A nanobody interface with a Streptomyces MerR family protein

The target is a MerR family helix-turn-helix regulatory protein from an unclassified Streptomyces, or possibly one domain of it. The binding site is mostly helical, with nonpolar side chains lying among acidic and basic ones. The binder is a nanobody of 118 residues, and numbering runs sequentially along each chain rather than following an antibody scheme.

Target sequence: MDLSDLQSRLWTAQEAAEAAGVEPNTVRNWKYRGHLPQARTESGRPMTTPAGQPLFRATDVIRAERTTRARARRTYGMPATTTV

Starting nanobody: QVQLVESGGGLVQAGGSLRLSCVVSGSISDFFSIGWYRQAPGKQRELVAAIVGRNRTEYVDSVKGRFTISKDNAKKTVYLQMNSLKPEDTADYFCNLAPLENLRPQVWGQGTQVTVSS

This is the structural model for those sequences.
Amino acid sequence: MDLSDLQSRLWTAQEAAEAAGVEPNTVRNWKYRGHLPQARTESGRPMTTPAGQPLFRATDVIRAERTTRARARRTYGMPATTTV
Amino acid sequence: QVQLVESGGGLVQAGGSLRLSCVVSGSISDFFSIGWYRQAPGKQRELVAAIVGRNRTEYVDSVKGRFTISKDNAKKTVYLQMNSLKPEDTADYFCNLAPLENLRPQVWGQGTQVTVSS
């Protein structure tokens, strides 16, 4: 296990939810609303687990969380989740 | 500038426990992975455990079930609870902070020695 490739790391919705501090359904909603693209190969094929679950790039997940948090704060005044 | 200070190492008998602490100081706006590496004499440094983002934890297989990584955001501290220690866990343990999405360099602590006697 090596963290040197974190920027290229691929996550399922469950793994993305854990890293982002949200529920898996929130990650699926990000995808549905266009905030979180599914990862693609260089040839453009959507990336999935062998079972067919969509995979997401860690950097895209982090960006989706930041974008969604900023919109929630601006629109509804809800406090953002605290991070270290 | 970010600094990492480890503590909690020492000499312990096999089967014993230690808790390592890593205090993070300085200005941190966007870090997504923090954890522990270890290096035994003559070996390459290896990942032990990390918190990736907010709540995702990852462990090397050899420590699963024995070590637990956790954090206290109010104290800006990351802990490694090491139970059921074995002589092969003997190493210098280093705290590491790695940004997930930018080119800023990783930050390393100075290390804290853990020695497990048989």

All structures and outcomes here are computed rather than measured, with each binding change reflecting how a structure prediction model rates the variant's interface. Every round alters the template, meaning the best design so far, and is compared with it.

Initially, the nanobody's CDR2 loop lies against the target's Trp11 and the stretch from Glu15 to Gly21, while CDR3 touches target Leu6, Ile62 and Arg66.

Round 1 tries F32K/G53I, which is predicted to be tolerated, leaving binding about level. In CDR1, Phe32 has no steady contact, whereas Lys32 meets the target's Ile62 and forms a salt bridge with Glu65. In CDR2, Gly53 only grazes target Ala19, whereas Ile53 rests on Ala19, Ala20 and Ile62. The pose shifts, however, and the binder's Arg54 loses its own bridge to Glu65, so gains and losses may cancel. The template stays.

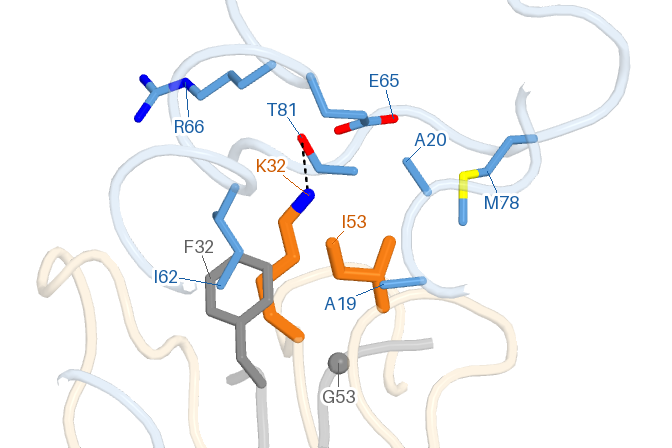
F32K/G53I near target Ala19, Ile62 and Glu65, with old side chains gray, new ones orange and target residues blue. The close-ups each come from a single predicted structure, whose polar contacts are dashed; only those that persist from model to model count as bonds in the text.

Round 2, G53M/R54K, scores above the template and replaces it. Met53 reaches the target's Trp11, Ala19, Ala20, Ile62 and Glu65, plausibly filling space that glycine leaves empty. Lys54 keeps arginine's backbone hydrogen bond to target Ala19, giving up both the Glu65 salt bridge and a possibly repulsive approach to Arg69. The binder also shifts, bringing its Phe32 onto target Leu3, Leu6 and Gln7. Either change could contribute.

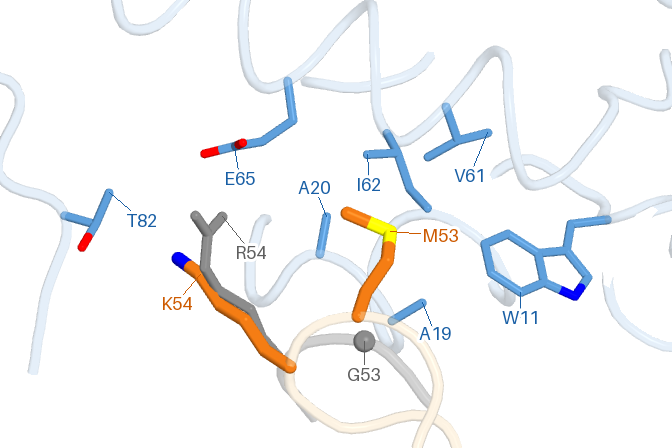
G53M/R54K beside target Trp11, Ala19, Ala20, Ile62 and Glu65.

In round 3, F32L/M53G is expected to hurt, and is dropped. Leu32 holds the target's Leu6 and Gln7 but lacks phenylalanine's reach to Leu3 and Ile62, and Gly53 surrenders nearly all of methionine's packing. Less nonpolar surface is probably buried.

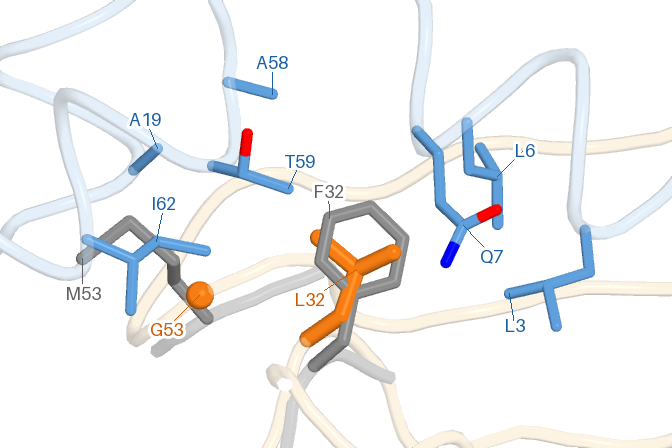
F32L/M53G with target Leu3, Leu6, Gln7, Ala19 and Ile62.

Round 4 brings K54V/Y59W, both in CDR2, and scores far below the template. Val54 meets the target's Ala19 and Ala20 as lysine does, and position 59 trades a faint touch on target Met1 for one on Arg9. The pose moves, but these contacts do not explain so large a drop.

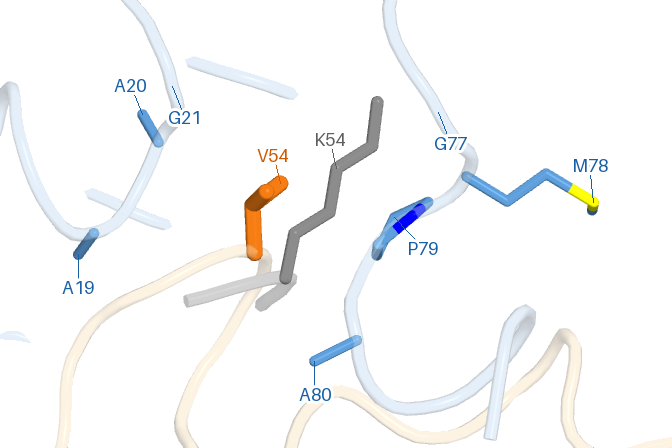
K54V near target Ala19, Ala20 and Gly21, with the old binder laid onto the new pose.

Round 5 tests K54Y alone, which is predicted to diminish binding. Tyr54 retains lysine's contacts and adds hydrogen bonds to the target's Glu65 and Arg69. The contacts offer no reason for the decline, a reminder that extra bonds need not improve a design.

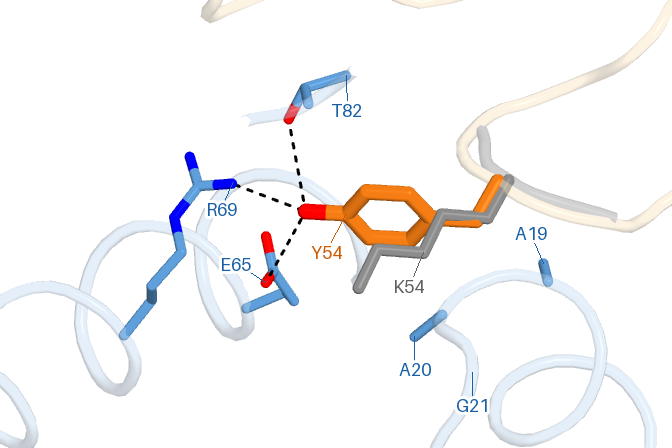
K54Y beside target Ala19, Ala20, Glu65 and Arg69.

With F32L/R56K in round 6, the variant scores below the template. Leu32 again misses the target's Leu3 and Ile62. In CDR2, Lys56 remains on target Trp11 and Ala19 but, in a shifted pose, loses arginine's salt bridges to Glu15 and Glu18. Arginine's broad charged tip may span the two acids better, though position 32 confounds the comparison.

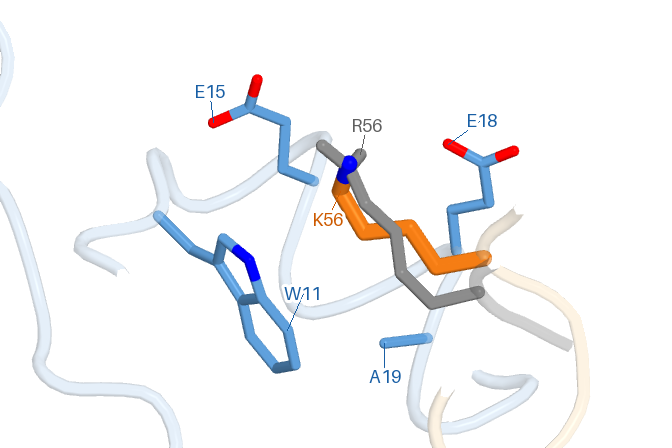
R56K facing target Trp11, Glu15, Glu18 and Ala19.

Round 7, D30E/V52K, is predicted to be severely damaging. In the template, Asp30 of CDR1 pairs with the target's Arg66, and Val52 of CDR2 rests on Trp11. The variant cannot be placed with confidence, so its contacts are unknown. A charge at the nonpolar position 52 is one possible cause.

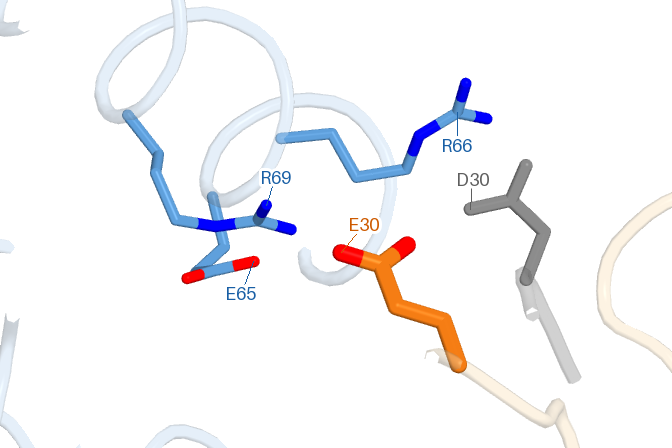
D30E near target Glu65, Arg66 and Arg69, with the variant laid onto the earlier design's pose.

Round 8 makes one CDR3 change, A98D, which is predicted to boost binding. Ala98 touches the target's Leu3, whereas Asp98 hydrogen-bonds to Gln7, whose amide is a natural partner for a carboxylate. Nearby, the binder's Phe32 leaves Leu3 and gains target Ala58, while framework Tyr37 takes up Leu3. The new bond and this repacking may both contribute. Asp98 joins the template.

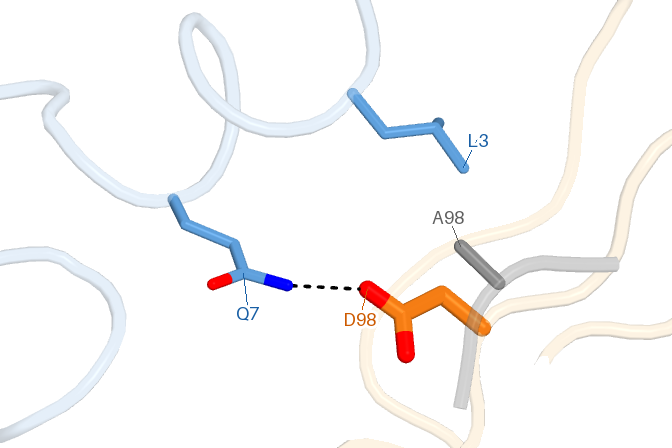
A98D beside target Leu3 and Gln7.

Round 9 repeats F32L/M53G on this template and scores far below it. Leu32 lets go of the target's Ile62, and Gly53 abandons a pocket that now includes Val61. The binder's Lys54 gains a salt bridge to target Glu65, which apparently cannot replace the lost packing.

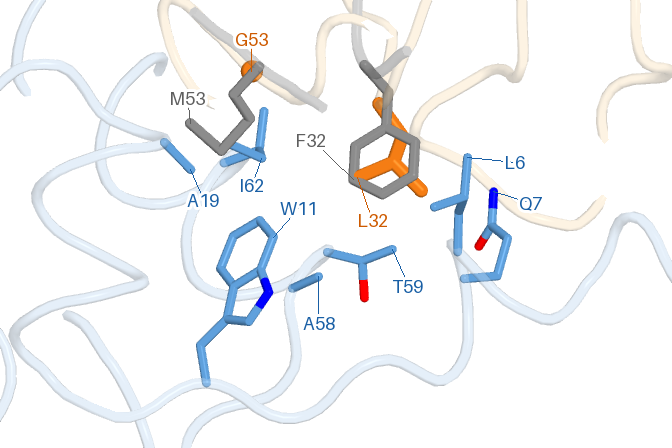
F32L/M53G among target Leu6, Trp11, Ala19, Ala58 and Ile62.

In round 10, M53F is expected to hurt. Phe53 covers the target's Ala19, Ala20, Ile62 and Glu65 but misses Trp11 and Val61, both of which methionine reaches. This single change suggests that a flexible chain fits the pocket better than a rigid ring.

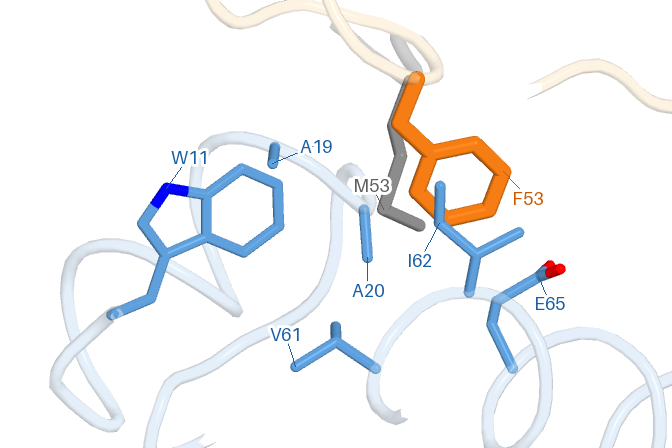
M53F amid target Trp11, Ala19, Ala20, Val61 and Ile62.

Round 11 combines S29A/R56S and is predicted to diminish binding. Ser29 in CDR1 only brushes the target's tail, and Ala29 has no steady partner. Short, neutral Ser56 loses the bridges to target Glu15 and Glu18, echoing round 6. The pose also shifts, drawing the binder's Phe32 off target Leu6, so the cause may be shared.

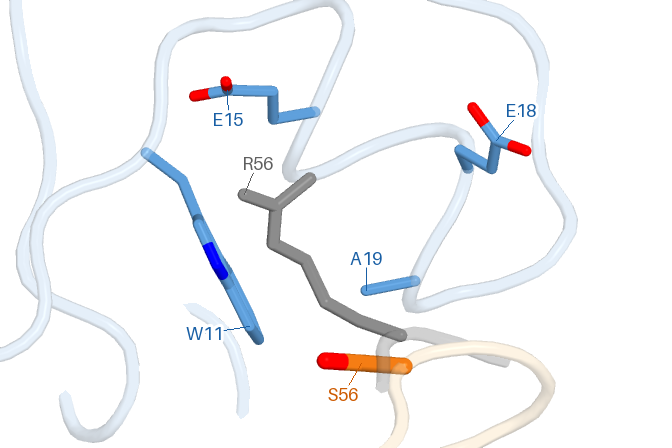
R56S opposite target Trp11, Glu15, Glu18 and Ala19.

For round 12, N55H/Q106H scores below the template. In CDR2, His55 preserves the backbone bond to the target's Ala19 but loses asparagine's hydrogen bond to the Glu18 backbone. Position 106 in CDR3 is barely in contact either way, making that lost bond the likelier explanation.

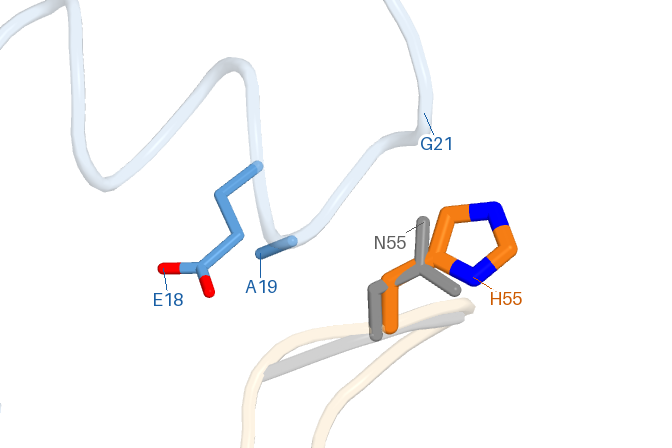
N55H near target Glu18, Ala19 and Gly21.

P99E, in round 13, is predicted to be damaging. Like proline, Glu99 in CDR3 hydrogen-bonds through its backbone to the target's Arg66, and its charge gains no salt bridge. The binder's Ala50 slips off target Leu6. Proline's stiffness may help hold the loop in shape.

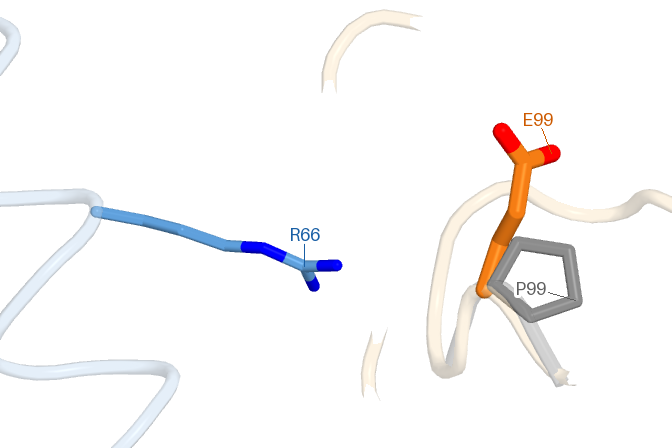
P99E next to target Arg66.

Round 14 introduces I28F/V52L, which is predicted to be advantageous and becomes the template. In CDR1, Ile28 hardly reaches the target's Thr82, and Phe28 has no lasting contact. Leu52 keeps valine's hold on target Trp11 and extends to Leu6. That added nonpolar packing is the likelier source of the gain, though neither change is tested alone.

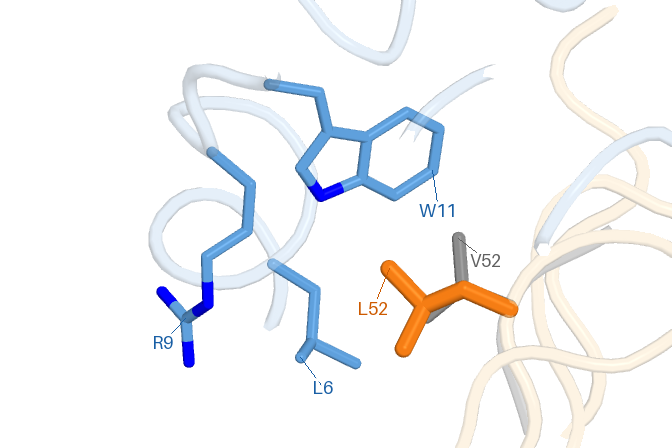
V52L with target Leu6, Arg9 and Trp11.

Round 15, L52F/R56F, scores far below the template. Phe52 keeps the target's Leu6 but exchanges Trp11 for Met1, while Phe56 packs where arginine does without pairing with Glu15 or Glu18. The binder shifts, and its Phe32 loses target Leu6 and Gln7. Both crowding and lost charge pairing may be involved.

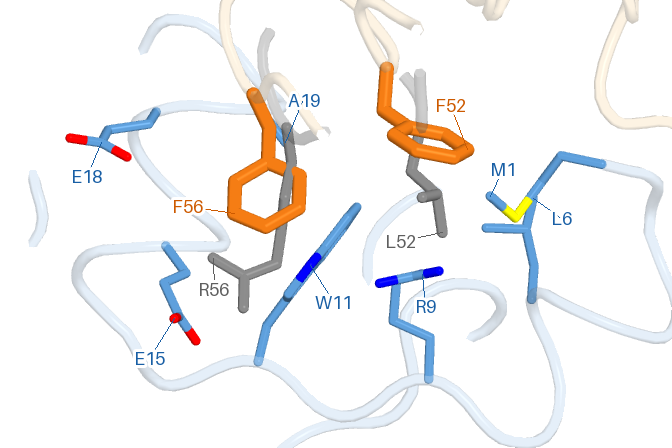
L52F/R56F near target Met1, Leu6, Trp11, Glu15 and Glu18.

In round 16, A50L is expected to hurt badly. Leu50 in CDR2 touches the target's Leu6 just as alanine does, while the binder's Glu58 stops packing against target Arg9. Space may be too tight for leucine, although the contacts alone hardly account for the size of the fall.

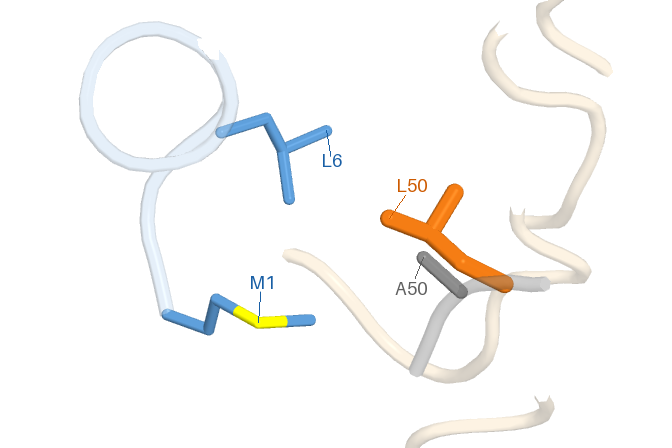
A50L beside target Met1 and Leu6.

Round 17 tries L52M, which is predicted to diminish binding sharply. Leucine spans the target's Leu6 and Trp11, but the methionine variant yields no reliable pose to inspect. Since both residues are nonpolar, leucine's compact, branched shape may be what matters.

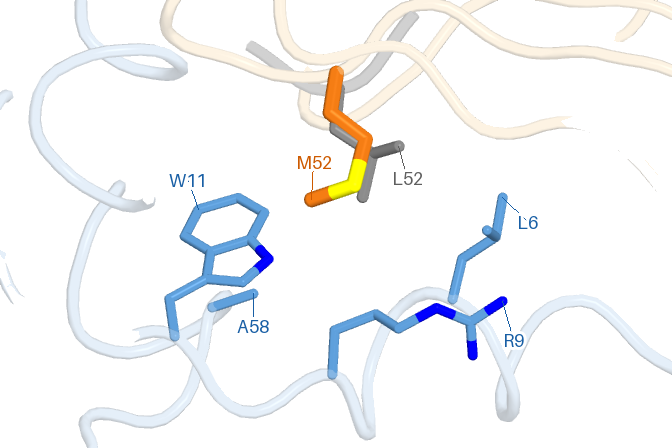
L52M near target Leu6, Arg9 and Trp11, with the variant laid onto the earlier design's pose.

The best design is the round 14 template, carrying I28F/V52L/G53M/R54K/A98D. It scores far above the starting nanobody, and its interface is predicted with confidence.

Final nanobody: QVQLVESGGGLVQAGGSLRLSCVVSGSFSDFFSIGWYRQAPGKQRELVAAILMKNRTEYVDSVKGRFTISKDNAKKTVYLQMNSLKPEDTADYFCNLDPLENLRPQVWGQGTQVTVSS

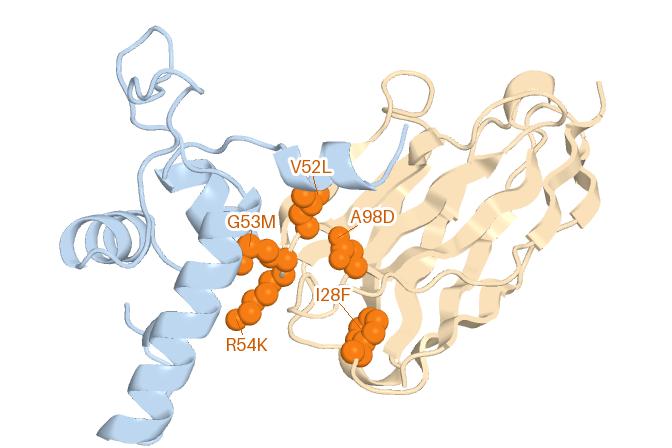
The whole final complex, with the target pale blue, the binder pale orange and side chains that differ from the start as orange spheres.

For this target, the predictions favor a closely fitted nonpolar center. Binder position 53 suits a flexible methionine among the target's Trp11, Ala19, Ala20, Val61 and Ile62. Position 52 suits leucine against target Leu6 and Trp11, and position 50 a small alanine. Phenylalanine at 32 spans target Leu6 and Ile62, though its support comes only from paired changes.

Around that center, the predictions favor specific polar partners: binder Arg56 for target Glu15 and Glu18, Asp98 for Gln7, and Asn55 for the Glu18 backbone. Binder Lys54 and Pro99 are worth keeping, while Asp30 and Glu58 pair with target arginines but are never varied alone. The changes to avoid are those that empty or stiffen the side chain at 53, enlarge 50, put a charged, aromatic or long unbranched residue at 52, or break the salt bridges at 56.